# Tuning a helical minibinder against a dinitrogenase iron-molybdenum cofactor protein

The target is a dinitrogenase iron-molybdenum cofactor protein from Mycoplasmatota, possibly just one domain of it: MLVVAIAVKDNLIAQHFGHCDYFKVYEVENNQIKNDYQIKNPPHQKGALPNFLYQNNINVVITGNLGEMAVNNLVNLGIEAIRGVEGQPEEIIKKYLNNTLESSNVICEEHQNHNH

The starting design is an 87-residue minibinder: SRVRDRFERLLGEMGGDPEQFRREWPAARAAGPVAFMEFLQAARENVQRLVKERGPENPELAERLNQGQTALLLEYQLELRAAVAAQ

Predicted structure:
Amino acid sequence: MLVVAIAVKDNLIAQHFGHCDYFKVYEVENNQIKNDYQIKNPPHQKGALPNFLYQNNINVVITGNLGEMAVNNLVNLGIEAIRGVEGQPEEIIKKYLNNTLESSNVICEEHQNHNH
Amino acid sequence: SRVRDRFERLLGEMGGDPEQFRREWPAARAAGPVAFMEFLQAARENVQRLVKERGPENPELAERLNQGQTALLLEYQLELRAAVAAQ
């Protein structure tokens, strides 16, 4: 079973991974959604979010913006990070499942409007 | 592994390049978890292209290839999680 978390803010994919309202979680088997639920973003604690997702058995996290340090932390916990994604969670999960989701994991960071 | 061999066969049946995938695997694997995950993501992008171009002609093969790709990811994630748990 594959467990996919989408960071959500204001009913759209969150542009800041750590500042989302909640994660929309999809449990997927045989390329079909078997269950979906939400988990609230945990209290403010620097660096806690990758371990929180690990503890919730997340295999894949999808978000708008994500820094290289956060990607590395997630991967080292066995979580794939997909970044540079736009849209609503319901659209994003459908594109992921039919393998049409576009992401910018290899696009340079200036396209993501990072704060400096 | 049996998961990798199945993925390579499906990749070839869909018109991809399983020999290149097999050839690139050892170096990607040796470069560590971040580099290997990037290798798997690049393979996913190639699968996306093949499914878009060839999927309508053979939807069952496209579905099996997508499932094979997911199985590769899950197999690797289990290995990483086992290493994390051992530390």
């Amino acid at each position: 079973m594959l467990v996919v978390a989408i960071a959500v803010k204001d009913n759209l994919i969150a542009q800041h991974f750590g500042h989302c309202d909640y994660f929309k979680v999809y449990e997927v088997e045989n390329n079909q959604i078997k269950n979906d639920y939400q988990i609230k973003n945990p209290p403010h604690q620097k660096g806690a979010l990758p371990n929180f997702l690990y503890q919730n058995n997340i295999n894949v996290v999808i978000t708008g913006n994500l820094g290289e340090m956060a990607v590395n932390n997630l991967v080292n916990l066995g979580i794939e990070a997909i970044r540079g994604v736009e849209g609503q969670p319901e659209e994003i999960i459908k594109k992921y499942l039919n393998n049409t989701l576009e992401s910018s994991n290899v696009i340079c960071e200036e396209h993501q409007n990072h704060n400096h | 592994s049996r998961v990798r061999d199945r993925f390579e066969r499906l990749l070839g049946e869909m018109g991809g390049d399983p020999e290149q995938f097999r050839r690139e695997w050892p170096a990607a694997r040796a470069a560590g978890p971040v580099a290997f995950m990037e290798f798997l993501q690049a393979a996913r992008e190639n699968v996306q292209r093949l499914v878009k171009e060839r999927g309508p002609e053979n939807p069952e093969l496209a579905e099996r290839l997508n499932q094979g790709q997911t199985a590769l990811l899950l197999e690797y994630q289990l290995e990483l999680r086992a290493a994390v748990a051992a530390q």

The site spans the target's strand residues Leu2 and Glu80, helix residues Tyr54, Val75 and Leu77, and loops carrying Asn59, Gly78 and Asn99. The binder meets it with helices 3 and 4. All structures and outcomes here are computer predictions of binding, with nothing measured. Each variant is built on and compared with the best design so far, called the template.

## 1. Arg44 to Ala

Changing Arg44 to Ala is computed to be strongly unfavorable. In the template, this helix 3 arginine forms a salt bridge with target Glu80. Alanine has neither the reach nor the charge to replace it, which may be why the variant has no reliable docking position. Arg44 stays.

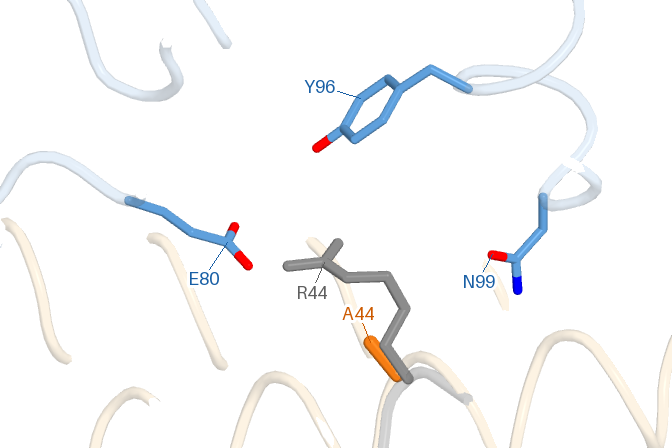
Arg44 to Ala, overlaid on the template's pose near target Glu80, Tyr96 and Asn99, with the old side chain gray, the new one orange and target residues blue. These views use one predicted model apiece and draw its polar contacts as dashes; the description keeps to bonds found in a majority of the models.

## 2. Pro33 to Ala, Gln48 to Glu and Glu63 to Lys

Together, Pro33 to Ala, Gln48 to Glu and Glu63 to Lys are computed to be very unfavorable, and no dependable pose emerges. In the template, Pro33 grazes target Val75 and Asn76, and Glu63 grazes target Asn30. Gln48 does more, resting on target Asn99 and hydrogen bonding to the backbone of target Leu101. The blame cannot be divided, and all three changes are dropped.

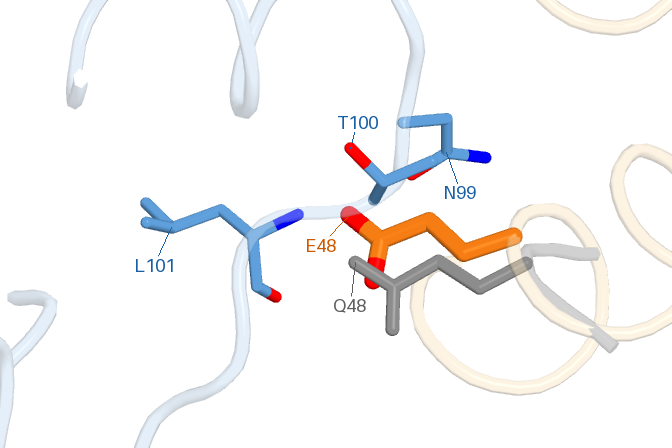
Gln48 to Glu, overlaid on the template's pose beside target Asn99, Thr100 and Leu101.

## 3. Gln69 to Lys

Gln69 to Lys is computed to be favorable, and this variant becomes the template. On helix 4, the old and new side chains both just brush target Asn99, so the contacts do not explain the gain.

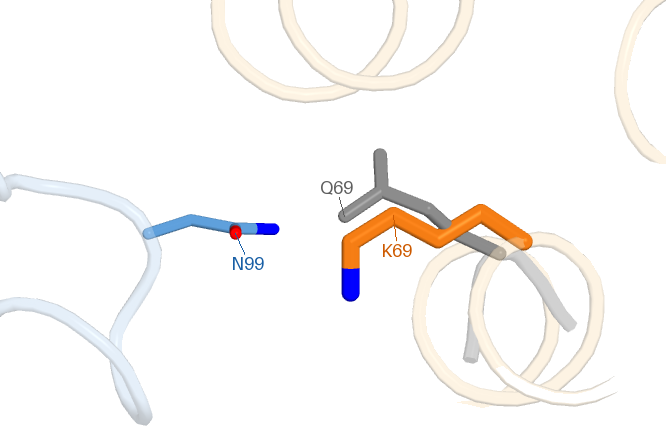
Gln69 to Lys, with target Asn99.

## 4. Thr70 to Leu

For Thr70 to Leu, the computed effect is unfavorable. The helix 4 threonine only skims target Leu2, whereas leucine packs against target Tyr96, and binder Gln48 gains a hydrogen bond to target Asn99. These additions look helpful and leave the loss unexplained. The template keeps Thr70.

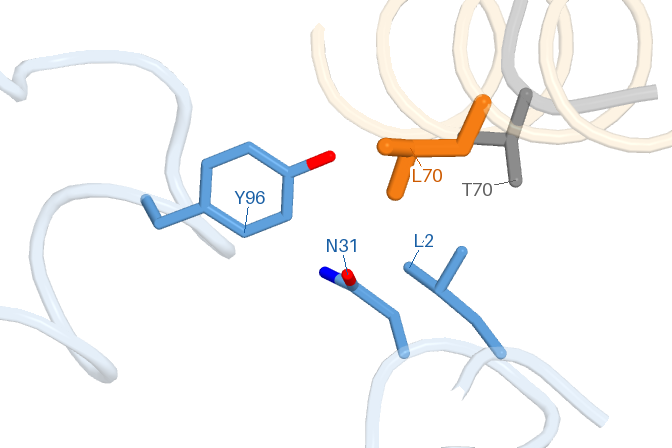
Thr70 to Leu among target Leu2, Asn31 and Tyr96.

## 5. Gln48 to Asp

Replacing Gln48 with Asp is computed to be highly unfavorable. In the current template, this helix 3 glutamine lies against target Asn99 and hydrogen bonds to its backbone, while aspartate hardly reaches it. Binder Lys69 picks up a hydrogen bond to that asparagine, but binder Gln77 stops packing on target Asn59. The loop probably suits a long, neutral amide that can donate a hydrogen bond, as a carboxylate cannot. Gln48 is retained.

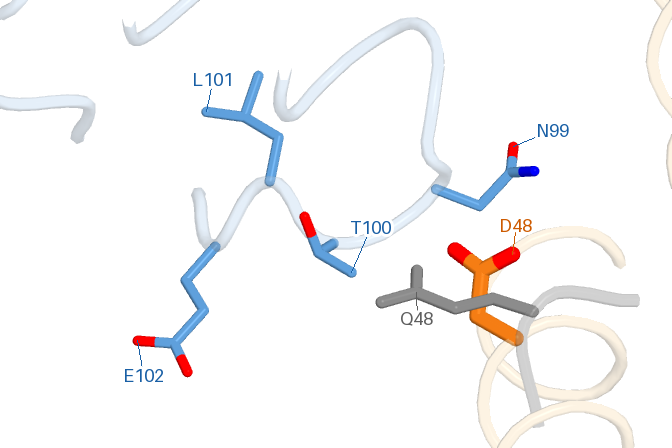
Gln48 to Asp beside the target segment from Asn99 to Glu102.

## 6. Pro33 to Val

Pro33 to Val is computed to be sharply unfavorable, leaving the binder's placement uncertain. The proline makes only glancing contact with target Val75 and Asn76, which hardly accounts for so large an effect. Proline often suits the start of a helix, so it may instead help shape this end of helix 3. It remains in place.

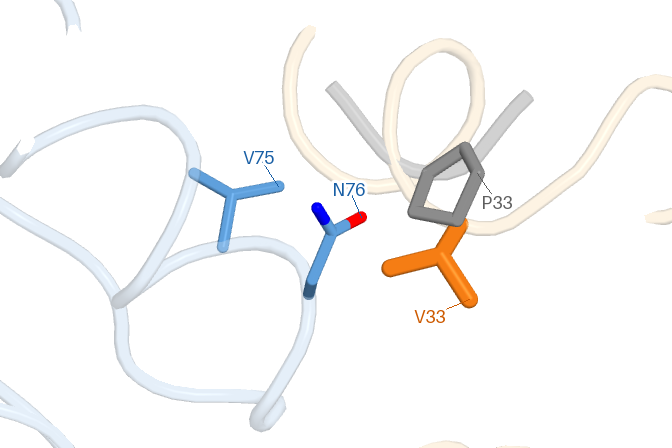
Pro33 to Val, with target Val75 and Asn76.

## 7. Arg81 to Tyr

With Arg81 changed to Tyr, the computed outcome is strongly unfavorable and no trustworthy pose is found. From helix 4, the arginine packs against target Tyr54 and hydrogen bonds to the backbone of target Ile58 and Gly78. A rigid ring with one hydroxyl seems a poor substitute for a flexible chain ending in several donors. The change is discarded.

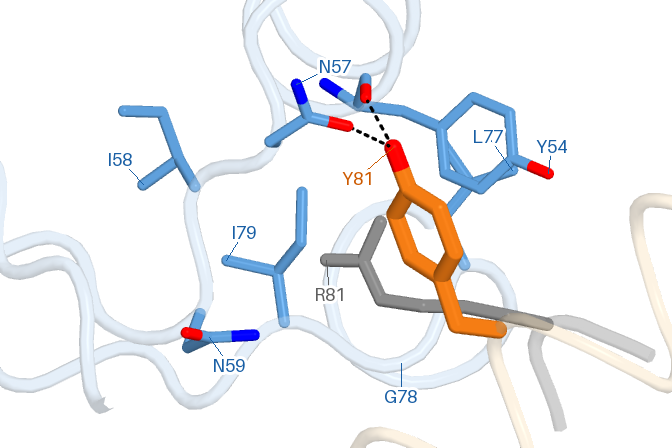
Arg81 to Tyr near target Tyr54, Ile58 and Gly78.

## 8. Arg81 to Leu

Arg81 to Leu is also computed to be very unfavorable, again without a settled pose. Leucine offers a nonpolar surface but cannot make the arginine's bonds to the target backbone. Both substitutions suggest that packing alone is not enough here, and Arg81 stays.

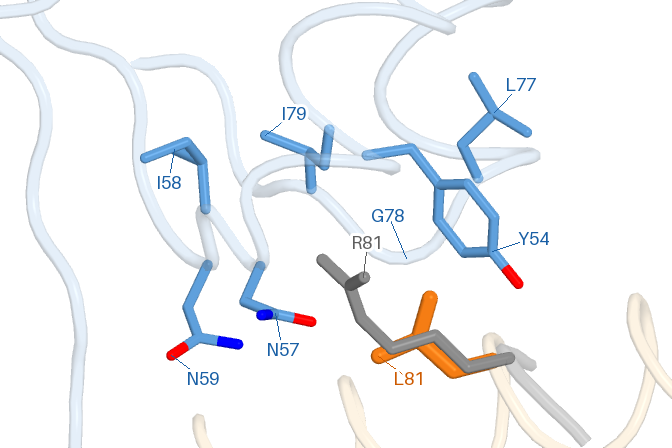
Arg81 to Leu near target Tyr54, Ile58 and Gly78.

## 9. Leu73 to Lys

The change of Leu73 to Lys is computed to be unfavorable. The helix 4 leucine rests against target Glu80. Lysine forms a salt bridge with that glutamate and a hydrogen bond to target Tyr96, while binder Leu74 gains packing on target Asn59. However, binder Arg44 loses its own salt bridge to Glu80, and binder Gln41 loses its bond to the backbone of target Ala81. The lysine appears to compete with an existing polar network, so Leu73 is kept.

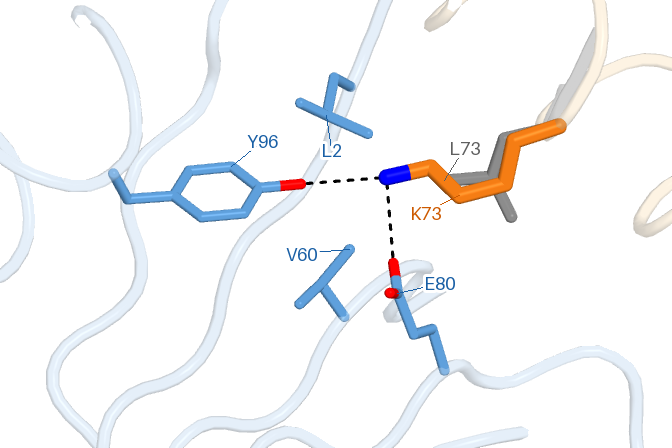
Leu73 to Lys among target Leu2, Val60, Glu80 and Tyr96.

## 10. Glu63 to Arg

Glu63 to Arg comes out as unfavorable in the computation and is set aside. The helix 4 glutamate now lightly brushes target Asn31, and arginine makes no lasting contact with the target. The charge reversal may matter, but such faint contacts offer little explanation.

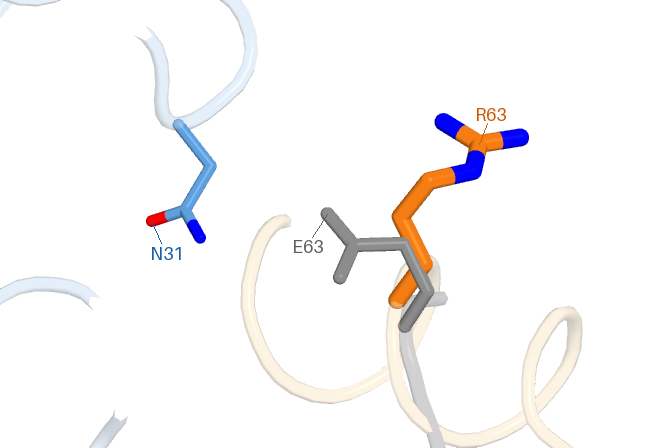
Glu63 to Arg, with target Asn31.

## 11. Gln41 to Ile, Glu63 to Asp and Leu73 to Ala

The combination of Gln41 to Ile, Glu63 to Asp and Leu73 to Ala is computed to be severely unfavorable, with no reliable binding geometry. Isoleucine's side chain cannot reproduce the hydrogen bonds from Gln41 to target Glu80 and the backbone of target Ala81. Alanine removes most of the side chain that lay against Glu80, while position 63 only skimmed target Asn31. Disruption around Glu80 is plausible, though no single change can be blamed. None is kept.

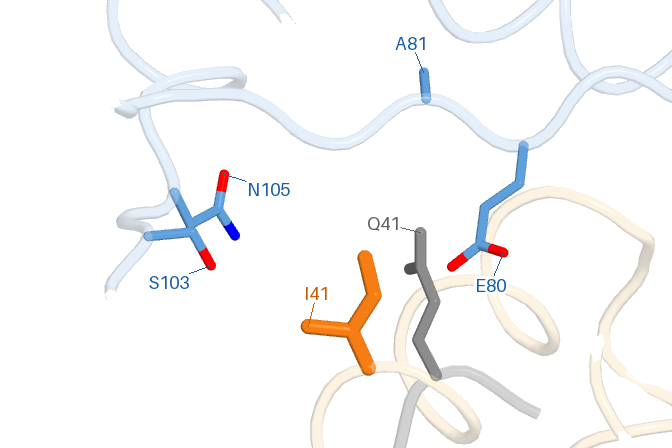
Gln41 to Ile, overlaid on the template's pose near target Glu80, Ala81, Ser103 and Asn105.

## 12. Leu80 to Ser

Shortening the binder's Leu80 to Ser is computed to be unfavorable. This helix 4 leucine covers target Gly78, which serine scarcely touches. Binder Arg81 gains packing on target Asn57, but binder Gln77 loses its packing on target Asn59. Glycine leaves its backbone exposed, and a bulky nonpolar side chain probably covers it better. The template is unchanged.

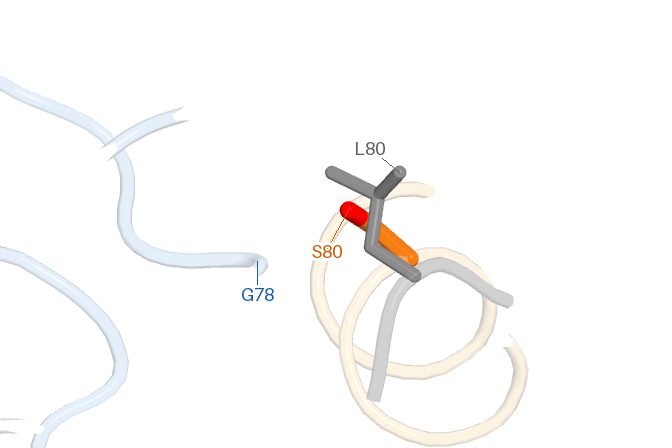
Leu80 to Ser at target Gly78, with the old binder overlaid on the new pose.

## 13. Val47 to Ser

Val47 to Ser has an unfavorable computed effect. On helix 3, the valine just grazes target Asn99, whereas serine hydrogen bonds to it. The new bond may not repay the cost of taking a hydroxyl out of water, or of losing nonpolar packing within the binder. Val47 stays.

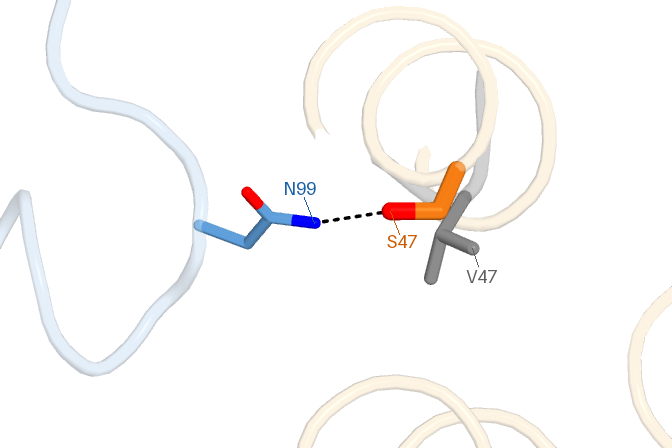
Val47 to Ser, with target Asn99.

## 14. Glu45 to Arg, Thr70 to Leu and Leu80 to Ile

Made together, Glu45 to Arg, Thr70 to Leu and Leu80 to Ile are computed to be favorable, and all three enter the template. Neither residue at position 45 holds a steady target contact. Leu70 packs against target Leu2, which threonine only skimmed, and Ile80 extends the contact with target Gly78 to target Leu77.

Fuller nonpolar packing may contribute, but no one change can take the credit. Leu70 alone was computed to be unfavorable and lay against target Tyr96, so its effect may depend on the rest of the binder.

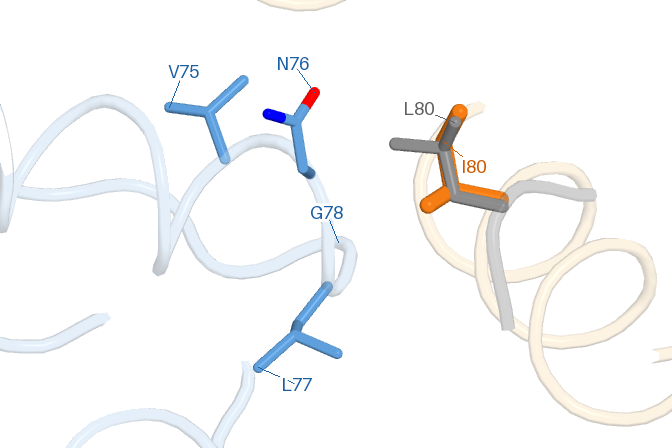
Leu80 to Ile beside target Val75, Asn76, Leu77 and Gly78.

## 15. Gln77 to Ser

Changing Gln77 to Ser is computed to be favorable, giving a new template. The helix 4 glutamine packs on target Asn59 and Gly78 and hydrogen bonds to both backbones and to the Asn59 side chain. Serine gives up the Asn59 backbone bond and the Gly78 packing but keeps the rest.

Elsewhere, binder Asn66 gains a bond to the backbone of target Asn98, binder Gln67 meets target Asn31, and binder Leu74 meets target Met1. The smaller side chain may let helix 4 settle more closely along the target.

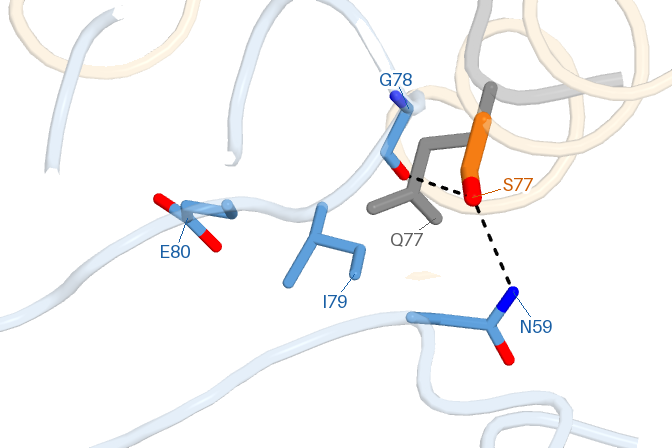
Gln77 to Ser among target Asn59, Gly78, Ile79 and Glu80.

## 16. Glu38 to Asn

Glu38 to Asn is computed to be essentially neutral. The helix 3 glutamate has no persistent target contact, and asparagine merely brushes target Val106. A backbone hydrogen bond between binder Arg81 and target Tyr54 disappears without evident cost. The template keeps Glu38.

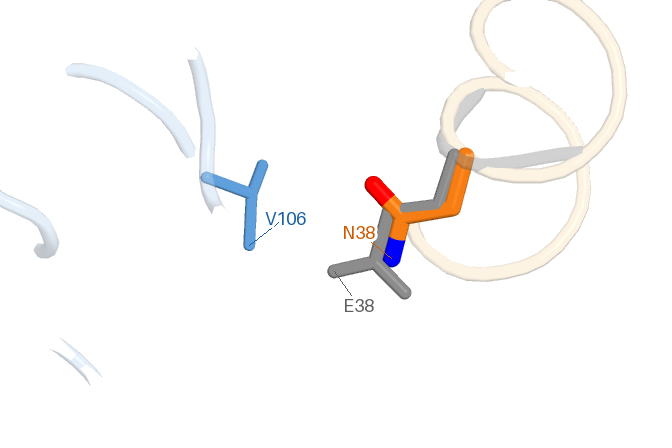
Glu38 to Asn, with target Val106.

## 17. Ala27 to Ser

Ala27 to Ser makes no appreciable computed difference. Neither side chain holds a contact with the target from this position on helix 2, which probably explains the tolerance. The change is not carried forward.

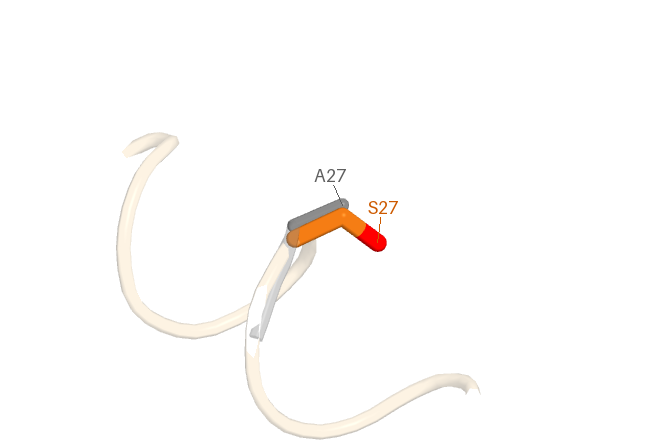
Ala27 to Ser, with no target residue close enough to be drawn.

## The final design and what the target favors

The best design is variant 15: SRVRDRFERLLGEMGGDPEQFRREWPAARAAGPVAFMEFLQAARRNVQRLVKERGPENPELAERLNQGKLALLLEYSLEIRAAVAAQ

It carries Glu45 to Arg, Gln69 to Lys, Thr70 to Leu, Gln77 to Ser and Leu80 to Ile. It is computed to be far more favorable than the starting design, and its interface is predicted with confidence.

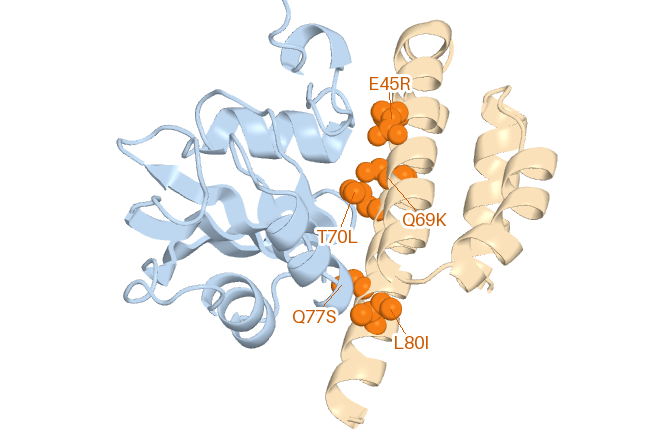
The final complex, with the target pale blue, the binder pale orange and side chains that differ from the start as orange spheres.

The predictions favor a run of nonpolar binder side chains along helix 4. Leu70 and Leu74 cover target Leu2 and its surroundings, Leu73 lies against target Glu80, and Ile80 and Val84 span target Gly78, Leu77 and Tyr54. From helix 3, Val34 and Met37 pack on target Val75, though neither was varied.

Among the binder's polar positions, the predictions favor a small hydroxyl at 77 facing target Asn59, a long neutral amide at 48 for the target's Asn99 loop, and arginine at 81 beside target Tyr54. Gln41 holds the backbone of target Ala81. Arginine is also preferred to alanine at 44, although its final contact is a backbone hydrogen bond with target Asn99 in place of the original salt bridge. Pro33 and Lys69 are favored for reasons their contacts do not reveal.

The predictions argue against an acid at binder position 48, tyrosine or leucine at 81, arginine at 63 and serine at 80. They also discourage lysine at 73 and serine at 47, where new polar contacts come with weaker predicted binding.